Interviewer: An arginine stands out on our target, a YbjN domain-containing protein: the 82-residue starting minibinder meets it with both an aromatic ring and a salt bridge.

Target sequence: MDSVRAQFEQLIDGSASEHNWVREEGHLVVSLPQGRRQQVDVEYFDHDGLPMVRFHTRIGSTRQIRSERLVFALELNWTLPHGAMAVHAETLAIVETMALAGARPEKVASVVVFLAEMADRYEKSFFGQDDY

Starting binder: MSEVEEILERIEELLEEFKEEVDEAPDAALKERFFDVVDLYIEFAIFREDPDVPDEIFDRAKEYYHEFAEAYREEVEERERQ

What surrounds it?

Designer: That is target Arg121, beside a largely hydrophobic surface that includes Phe72, Leu76, Phe114 and Met118. The binder approaches with helices 2 and 3. Every structure and every effect on binding here is a computational prediction, not a measurement.

Interviewer: Round one is V22K/D59Q/Y65F/R73I. In helix 3, binder Tyr65 rests against target Leu76 and hydrogen-bonds to Thr79, while binder Arg73 grazes the target. The other two have no regular contact. Does this cost us binding?

Designer: Yes, predicted binding falls, so the start remains our working design. No reliable bound arrangement emerges. Losing the tyrosine hydroxyl may matter, but the substitutions cannot be separated.

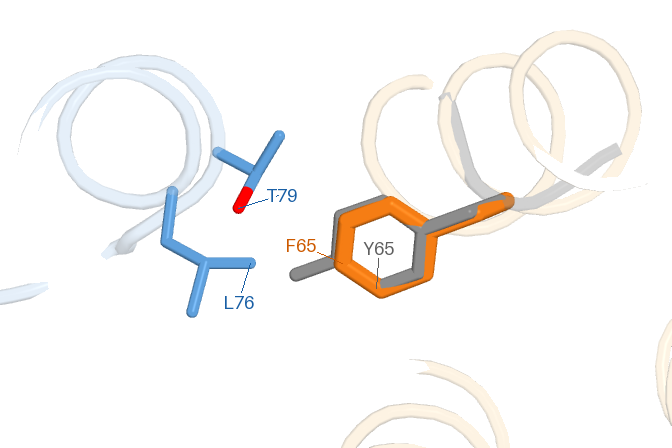
Y65F beside target Leu76 and Thr79, with the old side chain gray, the new one orange and target residues blue. Dashes in these pictures mark polar contacts in a single prediction; the discussion ignores those that don't recur across predictions.

Interviewer: Round two is V38S/D39E/H66F. In helix 2, binder Val38 touches target Met118 and binder Asp39 pairs with target Arg121; in helix 3, His66 meets target Thr79. Should I worry about wrecking binding?

Designer: No, it is predicted to improve, and this becomes the working design. Ser38 hydrogen-bonds to target Tyr122, Glu39 and Phe66 keep their predecessors' partners, and binder Asp36 gains a salt bridge to target Arg121. A small hydroxyl plausibly suits the tyrosine's polar tip, though the credit belongs to the set.

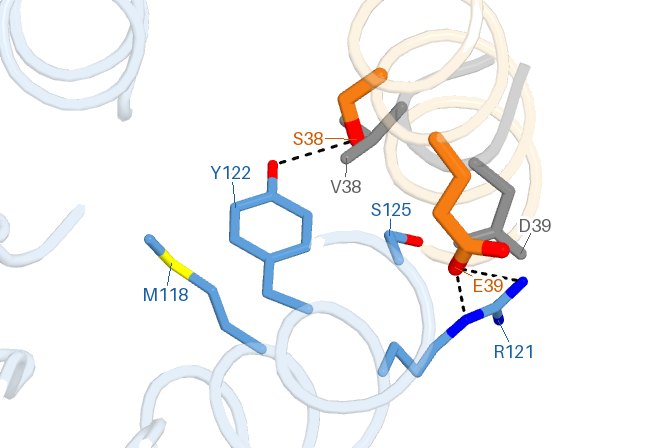
D39E and V38S with target Met118, Arg121, Tyr122 and Ser125.

Interviewer: Round three is I46F, where the binder's helix 2 isoleucine just brushes target Arg69. Would that be a step backward?

Designer: No, a predicted step forward, and we keep it. Phe46 lies against target Arg69, probably because a flat aromatic face offers arginine more surface than a branched side chain does.

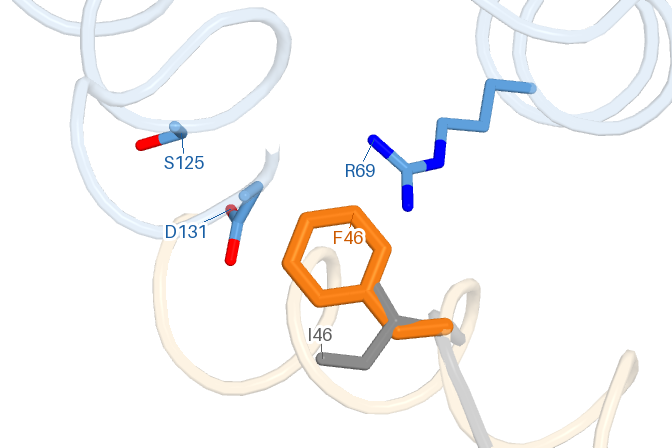
I46F with target Arg69, Ser125 and Asp131.

Interviewer: Round four is I42L/E49D/E80I. In helix 2, binder Ile42 nestles among target Phe72, Leu76, Tyr122, Ser125 and Phe126, and binder Glu49 pairs with target Arg66 and Arg69. Helix 3's Glu80 engages target His82 and Lys107. How would you describe the impact?

Designer: Strongly negative, by prediction. Leu42 keeps the same neighbors, but Asp49 loses target Arg69 and Ile80 has no lasting contact. Shortening one acid and removing another probably sacrifices useful charge pairing, although leucine's shape could also contribute.

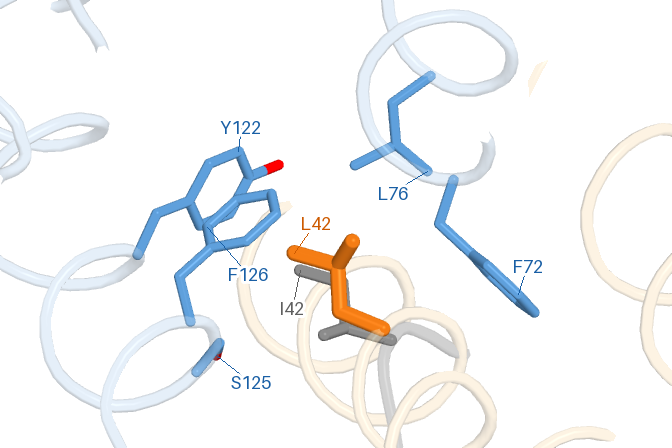
I42L among target Phe72, Leu76, Tyr122, Ser125 and Phe126.

Interviewer: Round five is A71T, at a helix 3 position with no regular target contact. Does it render the binder less effective?

Designer: No, it is predicted to be about equally effective, and Ala71 stays. Threonine finds no partner either, which may explain the tie despite some shifted contacts elsewhere.

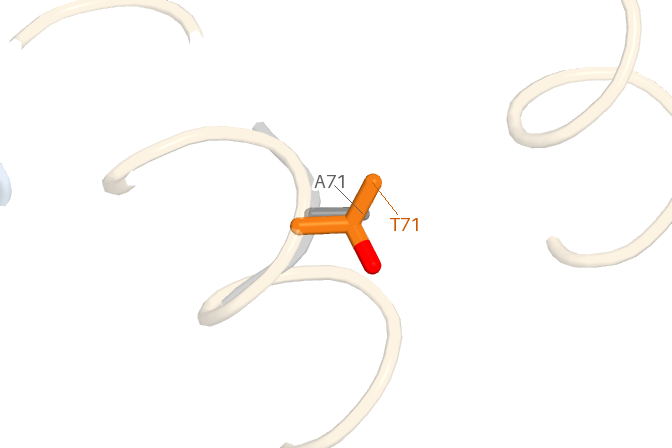
A71T, with no target residue close enough to show.

Interviewer: Round six is D36Q/F46D/E49Q, all in helix 2. Binder Asp36 pairs with target Arg121, the ring at 46 leans on target Arg69, and the acid at 49 bridges target Arg66 and Arg69. Is there a cost?

Designer: Yes, a large predicted loss. Asp46 now pairs with target Arg66 and Arg69, but neither glutamine can keep a salt bridge, and binder Ile42 loses target Phe72. The new charge pairing apparently cannot replace the ring and the original acids.

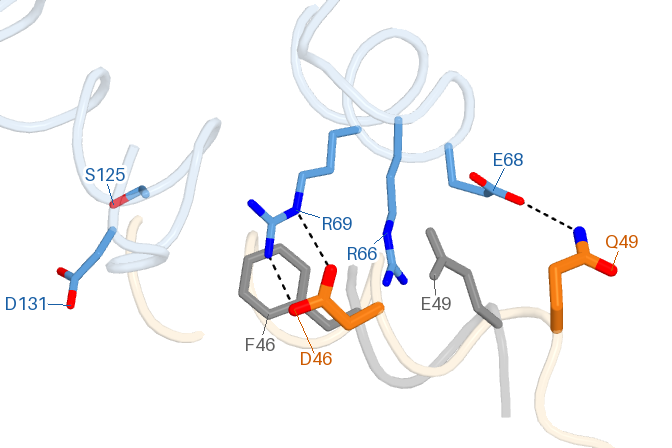
F46D and E49Q near target Arg66, Glu68 and Arg69.

Interviewer: Round seven is E9A/P51E/E70R, in the binder's helix 1, a loop and helix 3. None of the old residues consistently touches the target. Should I fear for binding?

Designer: No, it is expected to strengthen, and all three carry forward. The new residues also stay off the target. Elsewhere, binder Phe46 gains target Phe72, and binder Glu80 makes a backbone hydrogen bond with target Arg104. Direct contacts don't explain this gain.

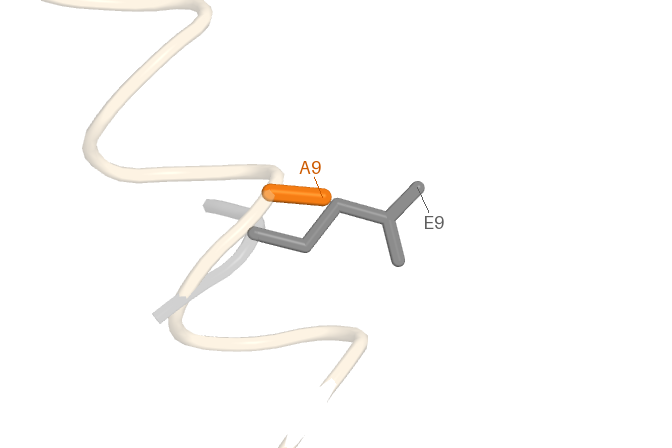
E9A, with no target residue near enough to draw.

Interviewer: Round eight is K31E/F66Q/Y72Q/E80D. Helix 2's Lys31 pairs with target Glu117. Binder Phe66 and Tyr72 touch target Thr79 and Pro81 respectively, and binder Glu80 reaches target His82, Arg104 and Lys107. Is this a step backward?

Designer: Yes, modelled binding worsens. Glu31 sits near the like-charged target Glu117, both glutamines lose contact, and Asp80 keeps only target Lys107. Repulsion and lost packing are both plausible causes.

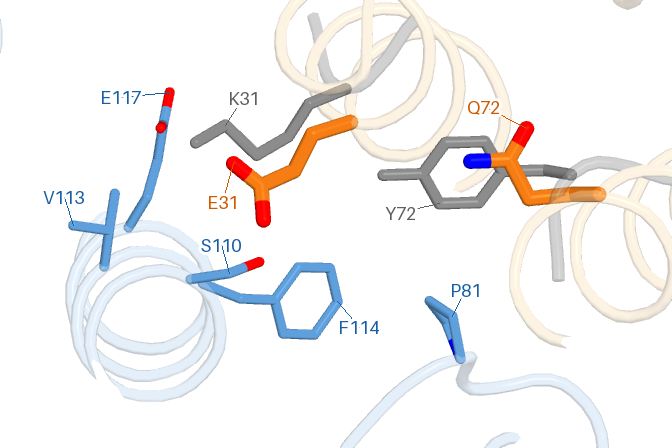
K31E and Y72Q near target Pro81, Phe114 and Glu117.

Interviewer: Round nine is F34L. This helix 2 ring sits against target Leu80 and Phe114. What impact do you expect?

Designer: Most likely very negative, the prediction says. Leu34 still touches target Phe114 but trades Leu80 for Pro81, while binder Arg73 and Val76 lose that proline. Since this substitution stands alone, it suggests that hydrophobicity is not enough here: the ring's size or shape matters.

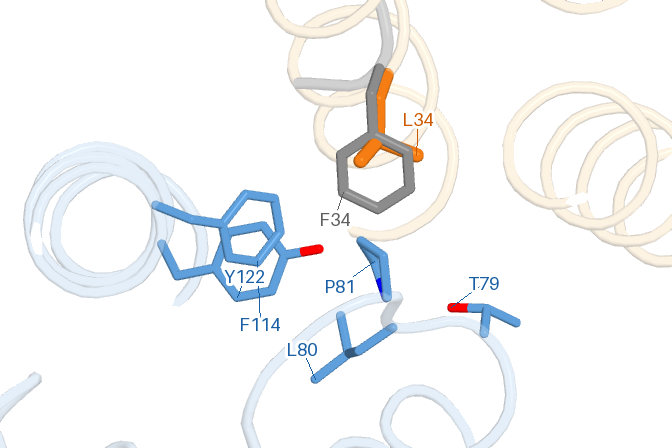
F34L near target Leu80, Pro81 and Phe114.

Interviewer: Round ten is V4A/F68L/R73I/V76L. Binder Val4 and Phe68 lack regular target contacts. In helix 3, Arg73 and Val76 touch target Pro81, and the arginine hydrogen-bonds to the backbone of target Trp78. Does the binder become less effective?

Designer: No, more effective in the prediction, making this the working design. Ile73 covers target Leu80 and Pro81, and binder Leu76 and Phe34 also meet the proline. Nonpolar packing on this loop may outweigh the lost hydrogen bond. R73I was also in round one's unfavorable set, so it guarantees nothing alone.

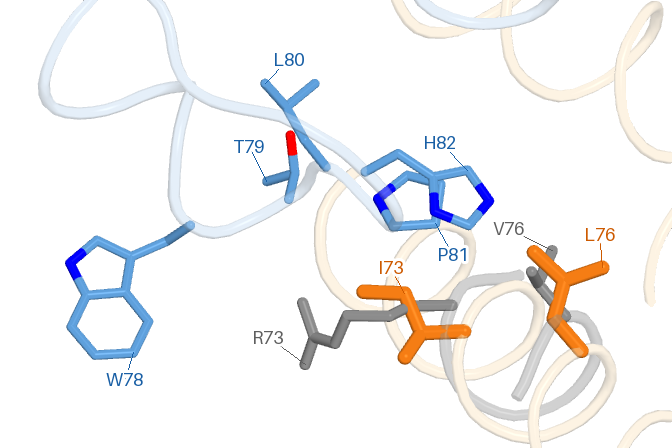
R73I and V76L along target Trp78, Thr79, Leu80, Pro81 and His82.

Interviewer: Round eleven is E32P/F35K/I73V. In helix 2, Glu32 pairs with target Arg121, and binder Phe35 lies across target Phe114, Glu117, Met118 and Arg121. Binder Ile73 covers that loop. Do we give up any binding?

Designer: Yes, a great deal, as computed. Lys35 forms a salt bridge with target Glu117 but loses Phe114, Pro32 only skims target Arg121, and Val73 loses target Leu80. Reduced hydrophobic coverage probably hurts, and proline may disturb the helix.

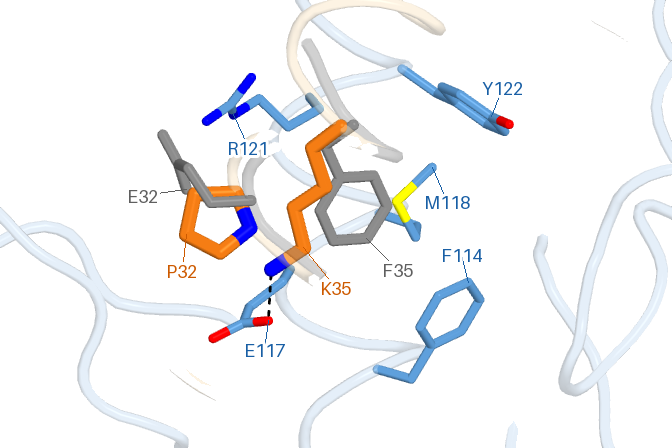
F35K and E32P near target Phe114, Glu117, Met118 and Arg121.

Interviewer: Round twelve is E43L, at a helix 2 glutamate that scarcely reaches target Ser125. Should I be worried?

Designer: No, it seems to leave predicted binding alone, and Glu43 stays. Leucine makes no lasting contact, so the position is probably peripheral.

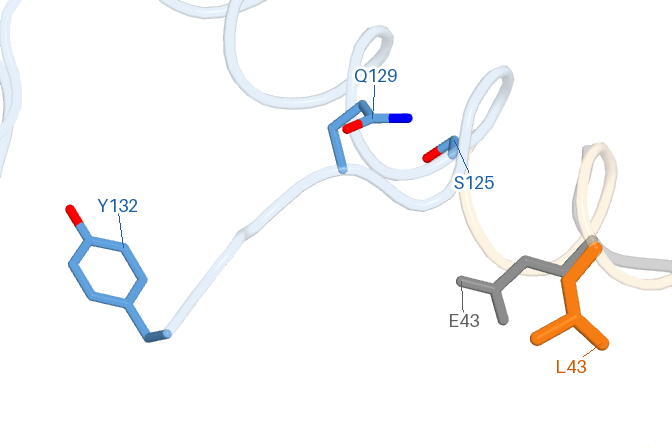
E43L with target Ser125, Gln129 and Tyr132.

Interviewer: Round thirteen is F35Y/I42F/F46W/E80D. Binder Phe35 covers the patch around target Met118, and binder Ile42 sits among the target's aromatic rings. Binder Phe46 touches target Arg69, Phe72 and Phe126, while binder Glu80 pairs with target Lys107. Would this set us back?

Designer: Yes, predicted binding worsens sharply, with no trustworthy placement of the binder. Enlarging three packed side chains may overcrowd the interface, but there are no dependable contacts to confirm that.

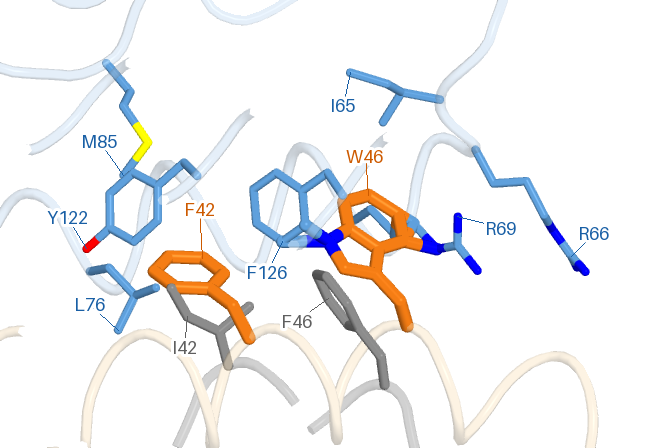
I42F and F46W near target Arg69, Leu76, Tyr122 and Phe126.

Interviewer: Round fourteen is S38E/Y41F/Y72R. Binder Ser38 hydrogen-bonds to target Tyr122, helix 2's Tyr41 touches target Phe72 and Leu76, and binder Tyr72 meets target Pro81. How would you sum up the effect?

Designer: Heavily negative, going by the prediction. Glu38 keeps the hydrogen bond, but Phe41 loses target Leu76 and Arg72 leaves the proline. Besides the lost packing, a charge at 38 may be costly in such nonpolar surroundings.

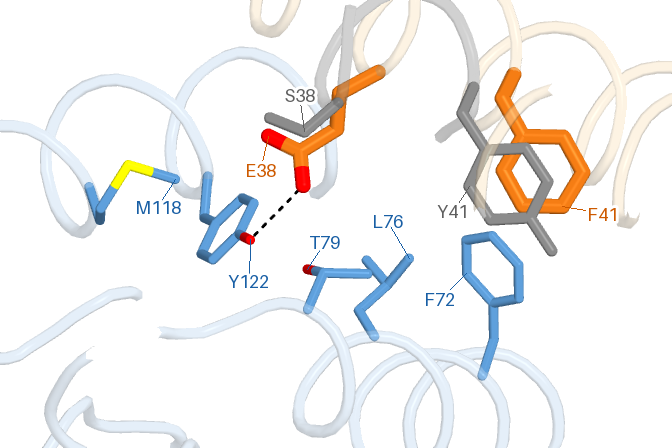
S38E and Y41F near target Phe72, Leu76, Met118 and Tyr122.

Interviewer: Round fifteen is S38D/E39R/E49D. Binder Ser38 bonds to target Tyr122, binder Glu39 pairs with target Arg121, and binder Glu49 with target Arg66 and Arg69. Does this leave the binder less effective?

Designer: Yes, far less, as modelled. Asp38 retains the hydrogen bond, Arg39 loses the salt bridge, and Asp49 keeps only target Arg69, though binder Asp50 picks up target Arg66. Reversing a charge beside target Arg121 is a likely problem, and acid at 38 is again suspect.

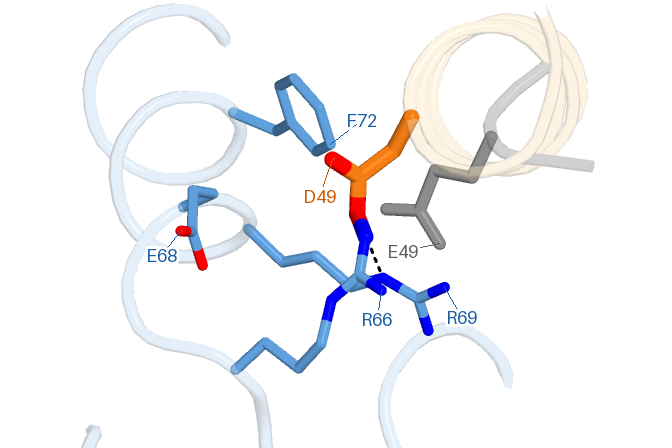
E49D with target Arg66, Glu68, Arg69 and Phe72.

Interviewer: Round sixteen is K31L/F35Q/I42D. Binder Lys31 pairs with target Glu117, while binder Phe35 and Ile42 cover the patches around target Met118 and Phe72. Does it cost us anything?

Designer: Yes, predicted binding drops steeply, and no convincing complex forms. Polar side chains probably suit those patches poorly, especially a buried aspartate, and leucine cannot keep the salt bridge.

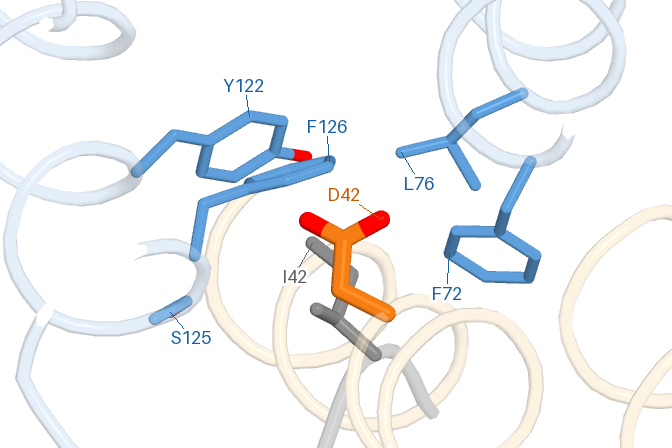
I42D laid onto the earlier design's pose, with target Phe72, Leu76, Tyr122, Ser125 and Phe126.

Interviewer: Which design comes out best?

Designer: The working design from round ten, predicted to bind far better than the start. It carries V4A/E9A/V38S/D39E/I46F/P51E/H66F/F68L/E70R/R73I/V76L.

Final binder: MSEAEEILARIEELLEEFKEEVDEAPDAALKERFFDVSELYIEFAFFREDEDVPDEIFDRAKEYYFELARAYIEELEERERQ

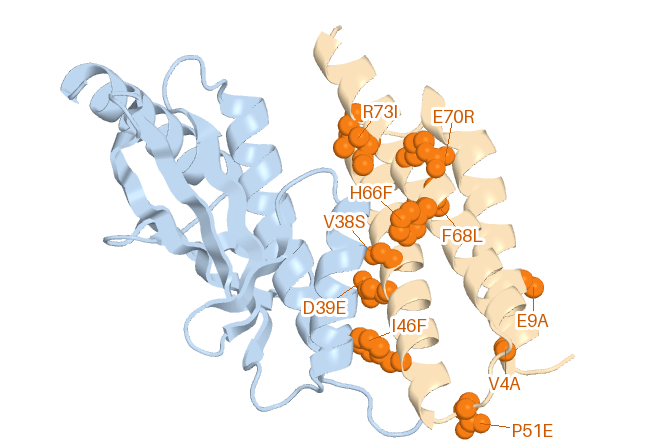
The final complex, with the target pale blue, the binder pale orange and side chains that differ from the start as orange spheres.

Interviewer: So what does this target want from a binder?

Designer: The predictions favor a hydrophobic face on helix 2, made of Phe34, Phe35, Tyr41, Ile42 and Phe46. Single substitutions support the rings at 34 and 46; the rest is inferred from grouped changes and contacts. Binder Ser38 offers target Tyr122 a small, neutral hydrogen-bond partner. On helix 3, Tyr65, Phe66, Tyr72, Ile73 and Leu76 cover the target from Thr79 to Pro81.

Around that core, they favor complementary charges: acids at binder 32, 36 and 39 for target Arg121, glutamate at 49 to reach both target Arg66 and Arg69, lysine at 31 for target Glu117, and glutamate at 80 for target Lys107. They disfavor leucine at 34, and combinations that put charge or extra bulk in the core, or that shorten, remove or reverse the surrounding charged side chains.